The starting design is a 118-residue nanobody set against the VgrG3-like C-terminal domain-containing protein, a type VI secretion spike protein of Sphingomonas sp. Leaf242. All structures and binding effects here come from computation, not measurement.

Target sequence: MVYETGYRPGQEAQAAAVVSSGRGDPGGVSYGAYQLASSAKGGRQVQAFLRADGTRWGARFGHENPALPHGAFEQMWKTIAAESPIVFFEAQHDYIARTHFNPVVSYVRNVTKVDLTSFSRTVQNVVWSMGVQHGRAPKLVAQAVQQVGPPPEGDRRDYERTLINTLYDIREAYVDKNGLGRLKKRYRSERQVALQQLG

Starting nanobody: EVQLVESGGGLVQPGGSLRLSCAASGYTIFLLDVGWYRQAPGKGREFVAAIDNYGGTEYADSVKGRFTISRDNSKNTVYLQMNSLRAEDTAVYYCAALKLLLGLRQYWGQGTQVTVSS

Numbering is sequential, not by an antibody scheme. In the binder's CDR1, Thr28 and Leu31 rest on target Val18, while Asp33 forms salt bridges with target Arg182 and Arg186. In CDR2, Tyr54 lies along target Gly6 to Arg8. The CDR3 leucines cover target Tyr34, His100, Leu180 and Leu183. Every swap is made in the binder, on the best design so far.

## Variant 1

Would a variant with D52A and E58Q be expected to outbind the starting design?

Result: Probably not; they come out about even. Position 52 only grazes target Arg186 either way, and Gln58 leans on target Lys185 as glutamate does. Neither charge seems essential in this pose, and the starting design stays.

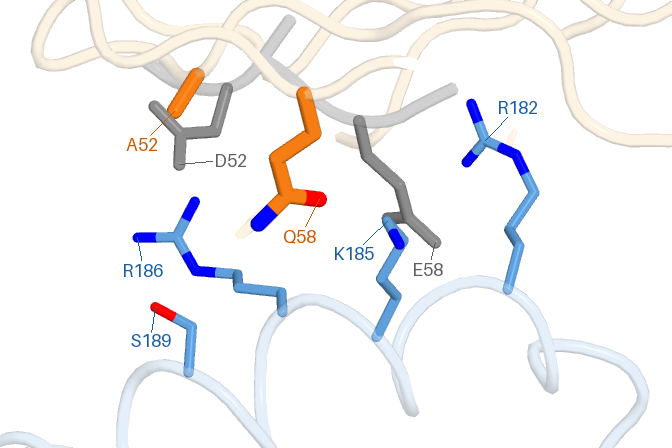
E58Q and D52A near target Lys185 and Arg186, with old side chains gray, new ones orange and target residues blue. These views use one predicted model apiece and draw its polar contacts as dashes; the discussion ignores those that don't recur across predictions.

## Variant 2

Do Y54W and L98K reduce predicted affinity?

Result: Yes, it seems to decrease. No reliable pose emerges. Binder Leu98 normally touches target Leu183, where a charge may be unwelcome, but the bulkier tryptophan could also be responsible.

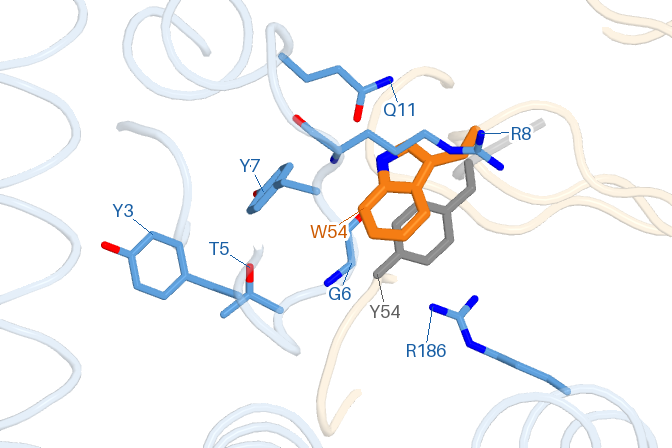
Y54W overlaid on the earlier pose, near target Gly6, Tyr7 and Arg8.

## Variant 3

Which direction does modelled binding move with G56K and L104F?

Result: It stays about flat. Lys56 gains a hydrogen bond to target Ser189. Phe104 reaches target Tyr174 but loses leucine's backbone hydrogen bond with target Gln133. Gains and losses may cancel, and neither swap is kept.

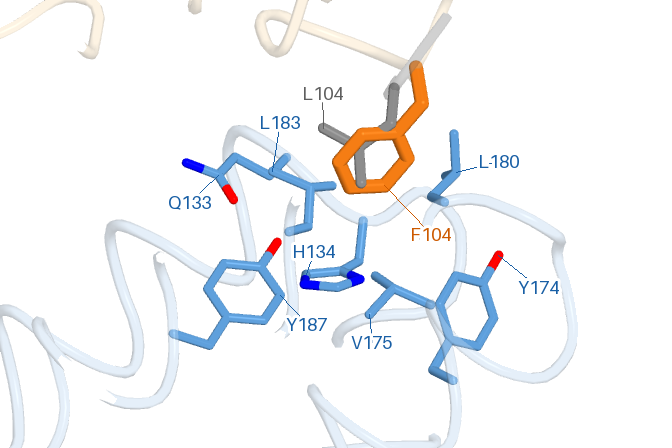
L104F among target Gln133, Tyr174, Leu180 and Leu183.

## Variant 4

Could you say whether D33T is likely to hurt the interaction?

Result: Yes, it is predicted to hurt. Threonine lacks the charge that pairs binder Asp33 with target Arg182 and Arg186. The variant cannot be placed confidently, but this lone swap suggests the acid matters.

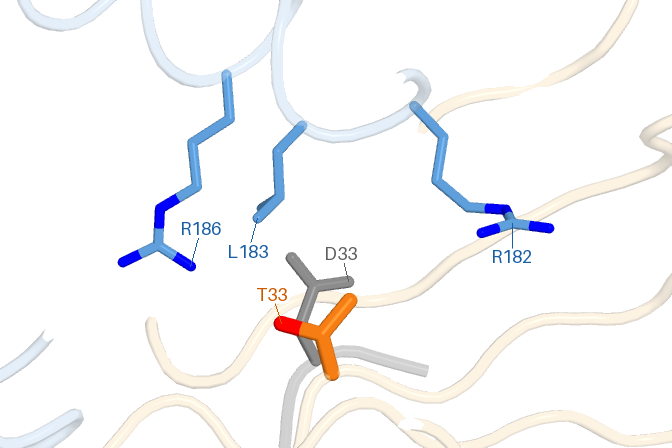
D33T beside target Arg182, Leu183 and Arg186.

## Variant 5

If the A97T variant were built, would it beat the best design so far?

Result: Probably not; it is predicted to fall short. Binder Ala97, in CDR3, has no lasting target contact, and the variant's pose is uncertain, so contacts do not explain this.

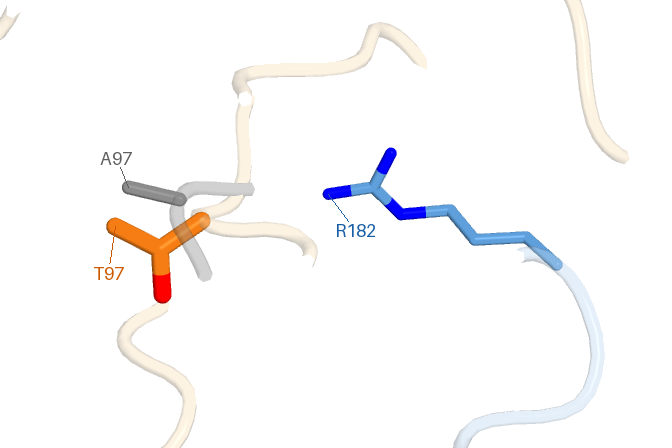
A97T overlaid on the earlier pose, with target Arg182.

## Variant 6

Do A50V and E58R lower affinity?

Result: Yes, computed affinity drops. Binder Ala50 skims target Arg182, and binder Glu58 rests on target Lys185. An arginine might be repelled there, though no trustworthy pose shows this and valine may contribute.

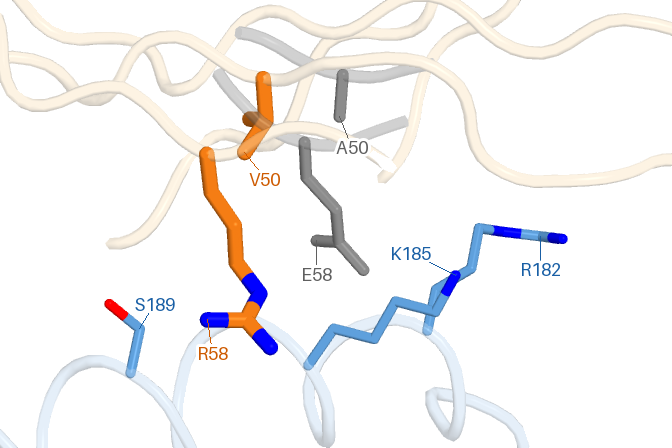
E58R and A50V near target Arg182 and Lys185.

## Variant 7

Which way does predicted binding go with D33R, G56R and L102Y?

Result: Downward. Positions 33 and 56 both lie near target arginines, so repulsion is plausible. Tyrosine also enlarges the side chain that meets target His100. With the placement unresolved, any of these could matter.

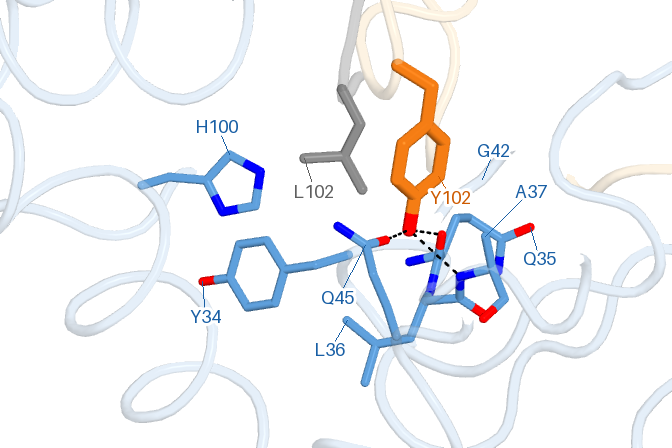
L102Y near target Tyr34, Leu36 and His100.

## Variant 8

Are Y54F, L101N and L102E likely to harm the interaction?

Result: Yes, the modelled interaction weakens. Position 54 loses its hydroxyl, and polar side chains replace the leucines lying on target Tyr34 and His100. Lost hydrophobic packing is a reasonable guess, without a dependable pose to check.

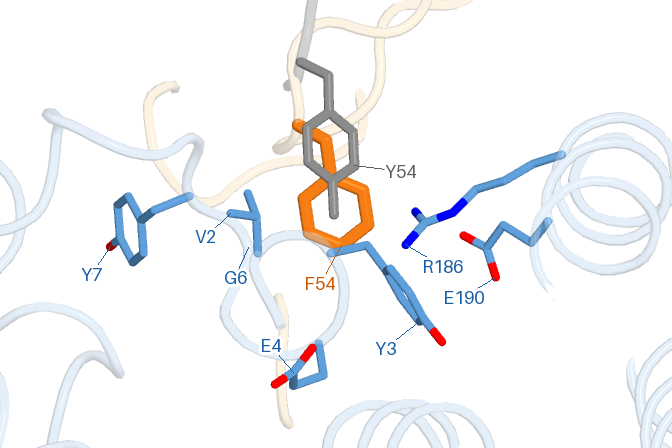
Y54F near target Tyr3, Gly6 and Arg186.

## Variant 9

Should we expect a variant with F30H and Y54L to bind better?

Result: Probably not; it is predicted to roughly tie. His30 leaves target Gln11, Gln14 and Ala15 and hydrogen-bonds to the backbone of target Gly6, a bond position 54 gives up. This looks like an even trade, and the starting design stands.

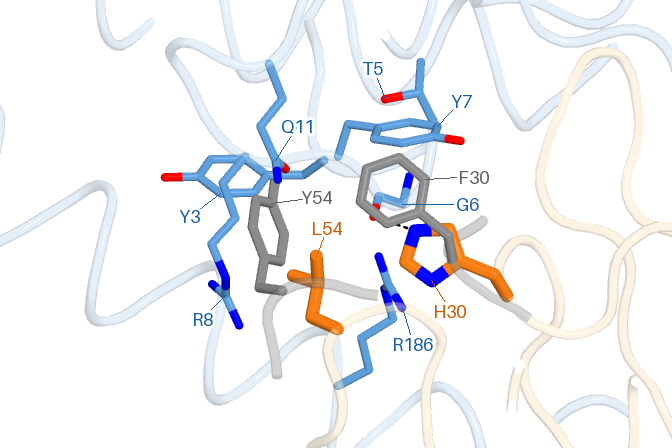
Y54L and F30H near target Tyr3, Gly6 and Tyr7.

## Variant 10

Does T28A reduce the binder's affinity?

Result: No, predicted affinity increases. Alanine touches target Val18 just as threonine does, so the contacts offer no explanation. Perhaps a smaller, nonpolar side chain lets CDR1 settle more easily. T28A is carried forward.

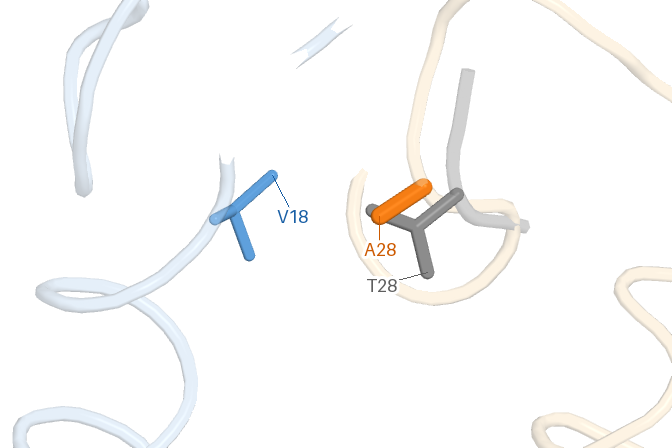
T28A beside target Val18.

## Variant 11

Where does computed binding move with N53D and R105K?

Result: Sharply upward. Asp53 turns a hydrogen bond with target Arg186 into a salt bridge, while position 105 loses a glancing contact with target Pro26. The nanobody shifts, and the backbones of its Gly26 and Ala28 gain hydrogen bonds to target Ser30 and Gln35, respectively. Charge pairing is an attractive explanation, but neither swap is tested alone. Both are kept.

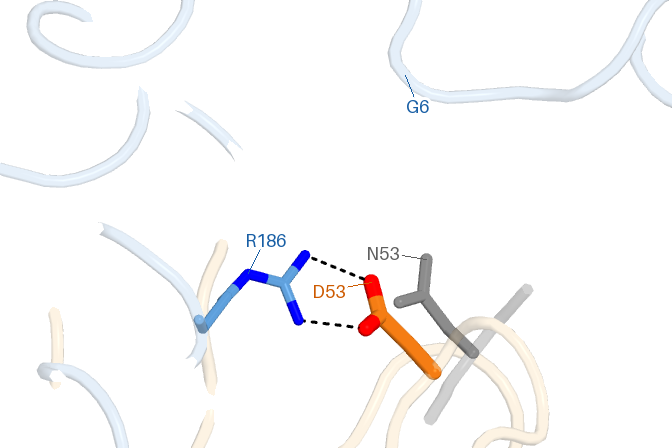
N53D with target Gly6 and Arg186.

## Variant 12

Can you tell whether G26Q, A50L and E58I are likely to hurt?

Result: Yes, they are predicted to hurt badly. No convincing pose remains. Glutamine may disturb the binder backbone that bonds to target Ser30, while leucine and isoleucine put greasy bulk near the target's charged Arg182 and Lys185.

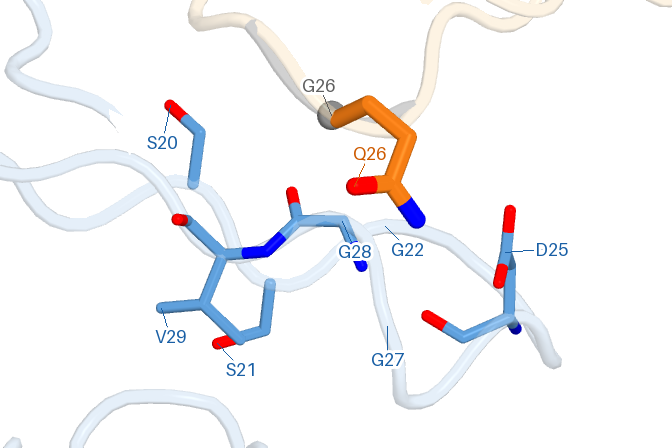
G26Q overlaid on the earlier pose, near target Ser20, Gly27 and Gly28.

## Variant 13

Would the A28S variant beat the best design so far?

Result: Probably not; its modelled binding falls short. Ser28 keeps a backbone hydrogen bond to target Ser20 but loses alanine's backbone bond and packing with target Gln35. The added hydroxyl seems to suit this close fit poorly.

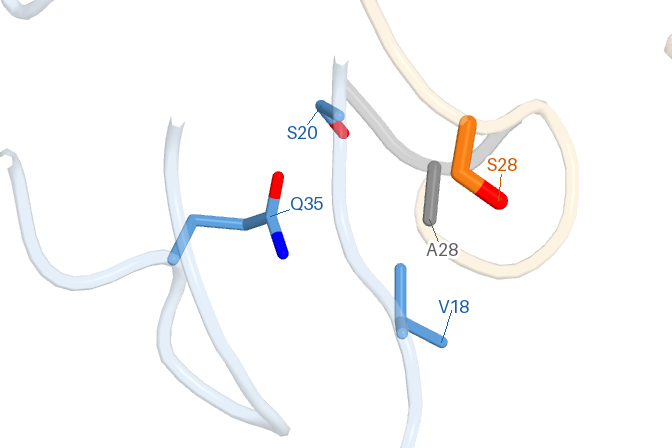
A28S among target Val18, Ser20 and Gln35.

## Variant 14

Does A28P cost the binder affinity?

Result: Yes, predicted affinity falls steeply. Pro28 rests on target Val18, and the backbone hydrogen bonds to target Ser20 and Gln35 disappear. Proline has no backbone NH to donate and constrains the loop, which probably explains the loss.

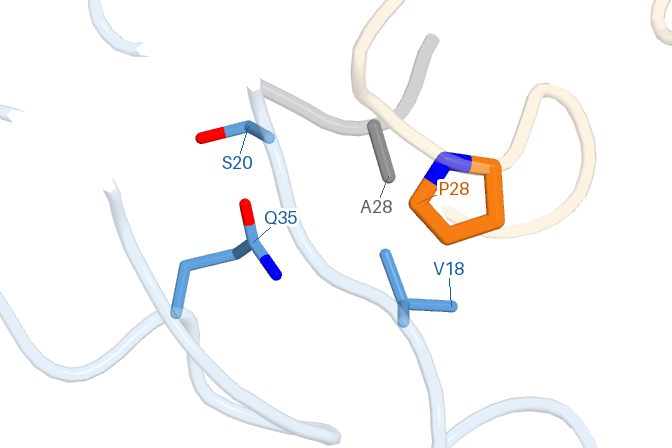
A28P among target Val18, Ser20 and Gln35.

## Variant 15

Which direction does predicted binding take with D53Y and L104W?

Result: Far downward. Tyr53 touches target Arg186 but cannot form a salt bridge. Trp104 spreads toward target Tyr174 and Val175 and leaves target Leu183. The nanobody shifts, losing CDR1 backbone bonds to target Ser20, Ser30 and Gln35. Lost charge, added bulk or both may be responsible.

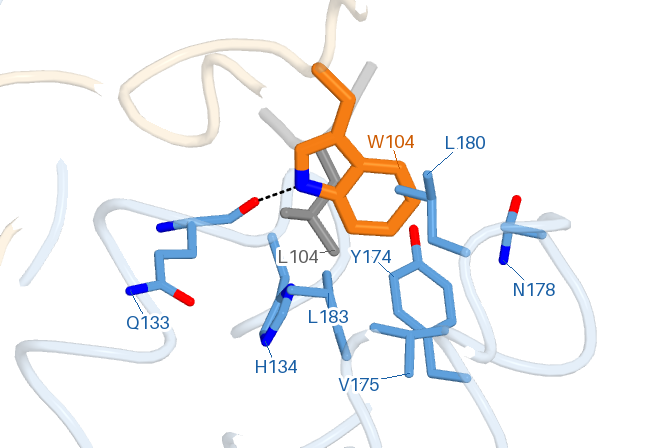
L104W among target Gln133, Tyr174, Val175 and Leu180.

## Variant 16

Would you expect Y27T and L101W to damage the interaction?

Result: Yes, computed binding weakens. Thr27 gains a hydrogen bond to target Gln35, and Trp101 to the backbone of target Tyr34. However, leucine's packing on target Tyr34 and Val132 goes, as does binder Ala28's hold on target Gln35. The new bonds apparently fail to compensate.

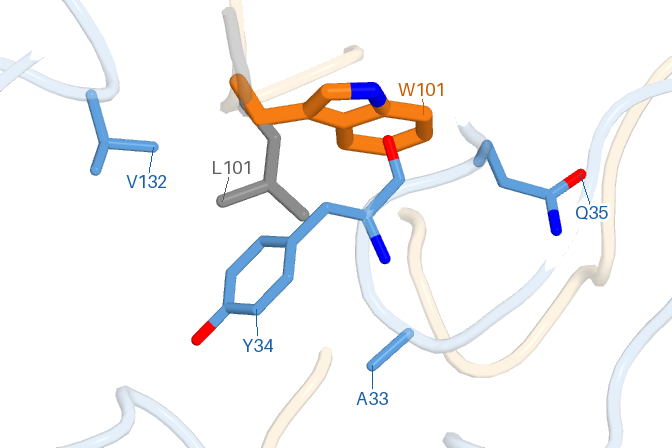
L101W near target Tyr34, Gln35 and Val132.

## Variant 17

If built, would a variant with V34M, G56V and E58D outbind the best design so far?

Result: Most likely, yes, as modelled. Asp58 forms a salt bridge with target Lys185, which glutamate only brushes, and binder Asp52 now pairs with target Arg186. The shorter acid may be better placed, though Met34 and Val56, which make no steady target contact, could help indirectly. All three swaps are kept.

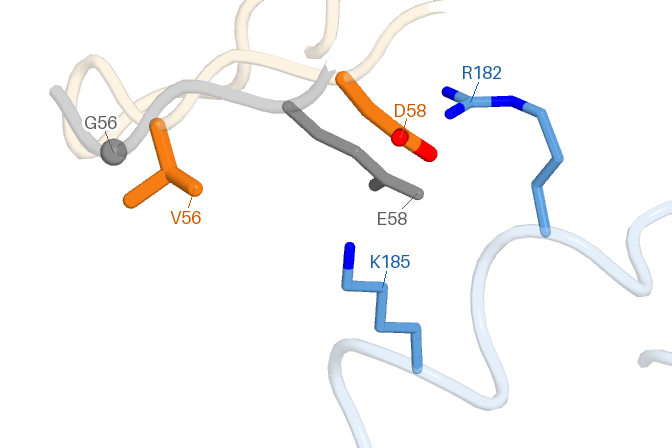
E58D and G56V with target Arg182 and Lys185.

## Variant 18

Do F30L and D58S reduce affinity?

Result: Yes, predicted affinity decreases greatly. Ser58 forfeits the salt bridge with target Lys185, and position 30 moves from target Val18 to Gln14 and Ala15. The pose changes, breaking CDR1 backbone bonds to target Ser30 and Gln35. Either swap could drive this.

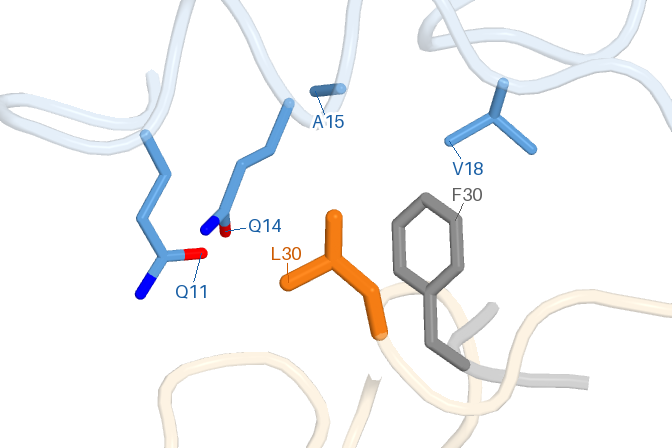
F30L near target Gln14, Ala15 and Val18.

## What the target wants

The best design overall is variant 17, carrying T28A, V34M, N53D, G56V, E58D and R105K. It is predicted to bind far better than the starting design, with a confidently modelled interface.

Final nanobody: EVQLVESGGGLVQPGGSLRLSCAASGYAIFLLDMGWYRQAPGKGREFVAAIDDYGVTDYADSVKGRFTISRDNSKNTVYLQMNSLRAEDTAVYYCAALKLLLGLKQYWGQGTQVTVSS

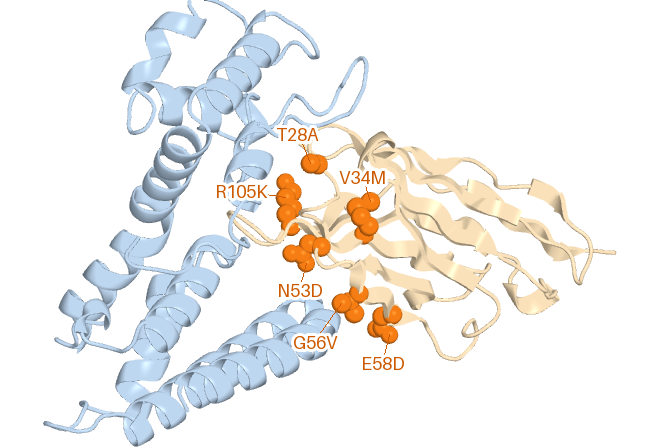
The whole final complex, with the target pale blue, the binder pale orange and side chains that differ from the start as orange spheres.

The predictions favor acids facing the target's basic helix: binder Asp33 meets target Arg182, binder Asp52 and Asp53 meet target Arg186, and binder Asp58 meets target Lys185. Only position 33 is tested alone, and the acids at 52 and 58 appear dispensable in the starting pose.

In CDR1, they favor small, nonpolar alanine at 28 over threonine, serine or proline. Binder Gly26 and Ala28 offer their backbones to target Ser30 and Gln35, while binder Phe30 covers target Val18.

In CDR3, the favored design keeps leucines at 98 and 104 against target Leu180 and Leu183, at 101 against target Tyr34 and Val132, and at 102 against target Ile96 and His100. Backbone hydrogen bonds tie this loop to target Val132 and Gln133. Phenylalanine appears tolerated at 104.

The predictions argue against threonine at binder positions 33 and 97. Less certainly, because these swaps come in groups, they discourage arginine facing the basic helix, removal of the aspartate at 53 or 58, and polar residues or tryptophan in place of those CDR3 leucines.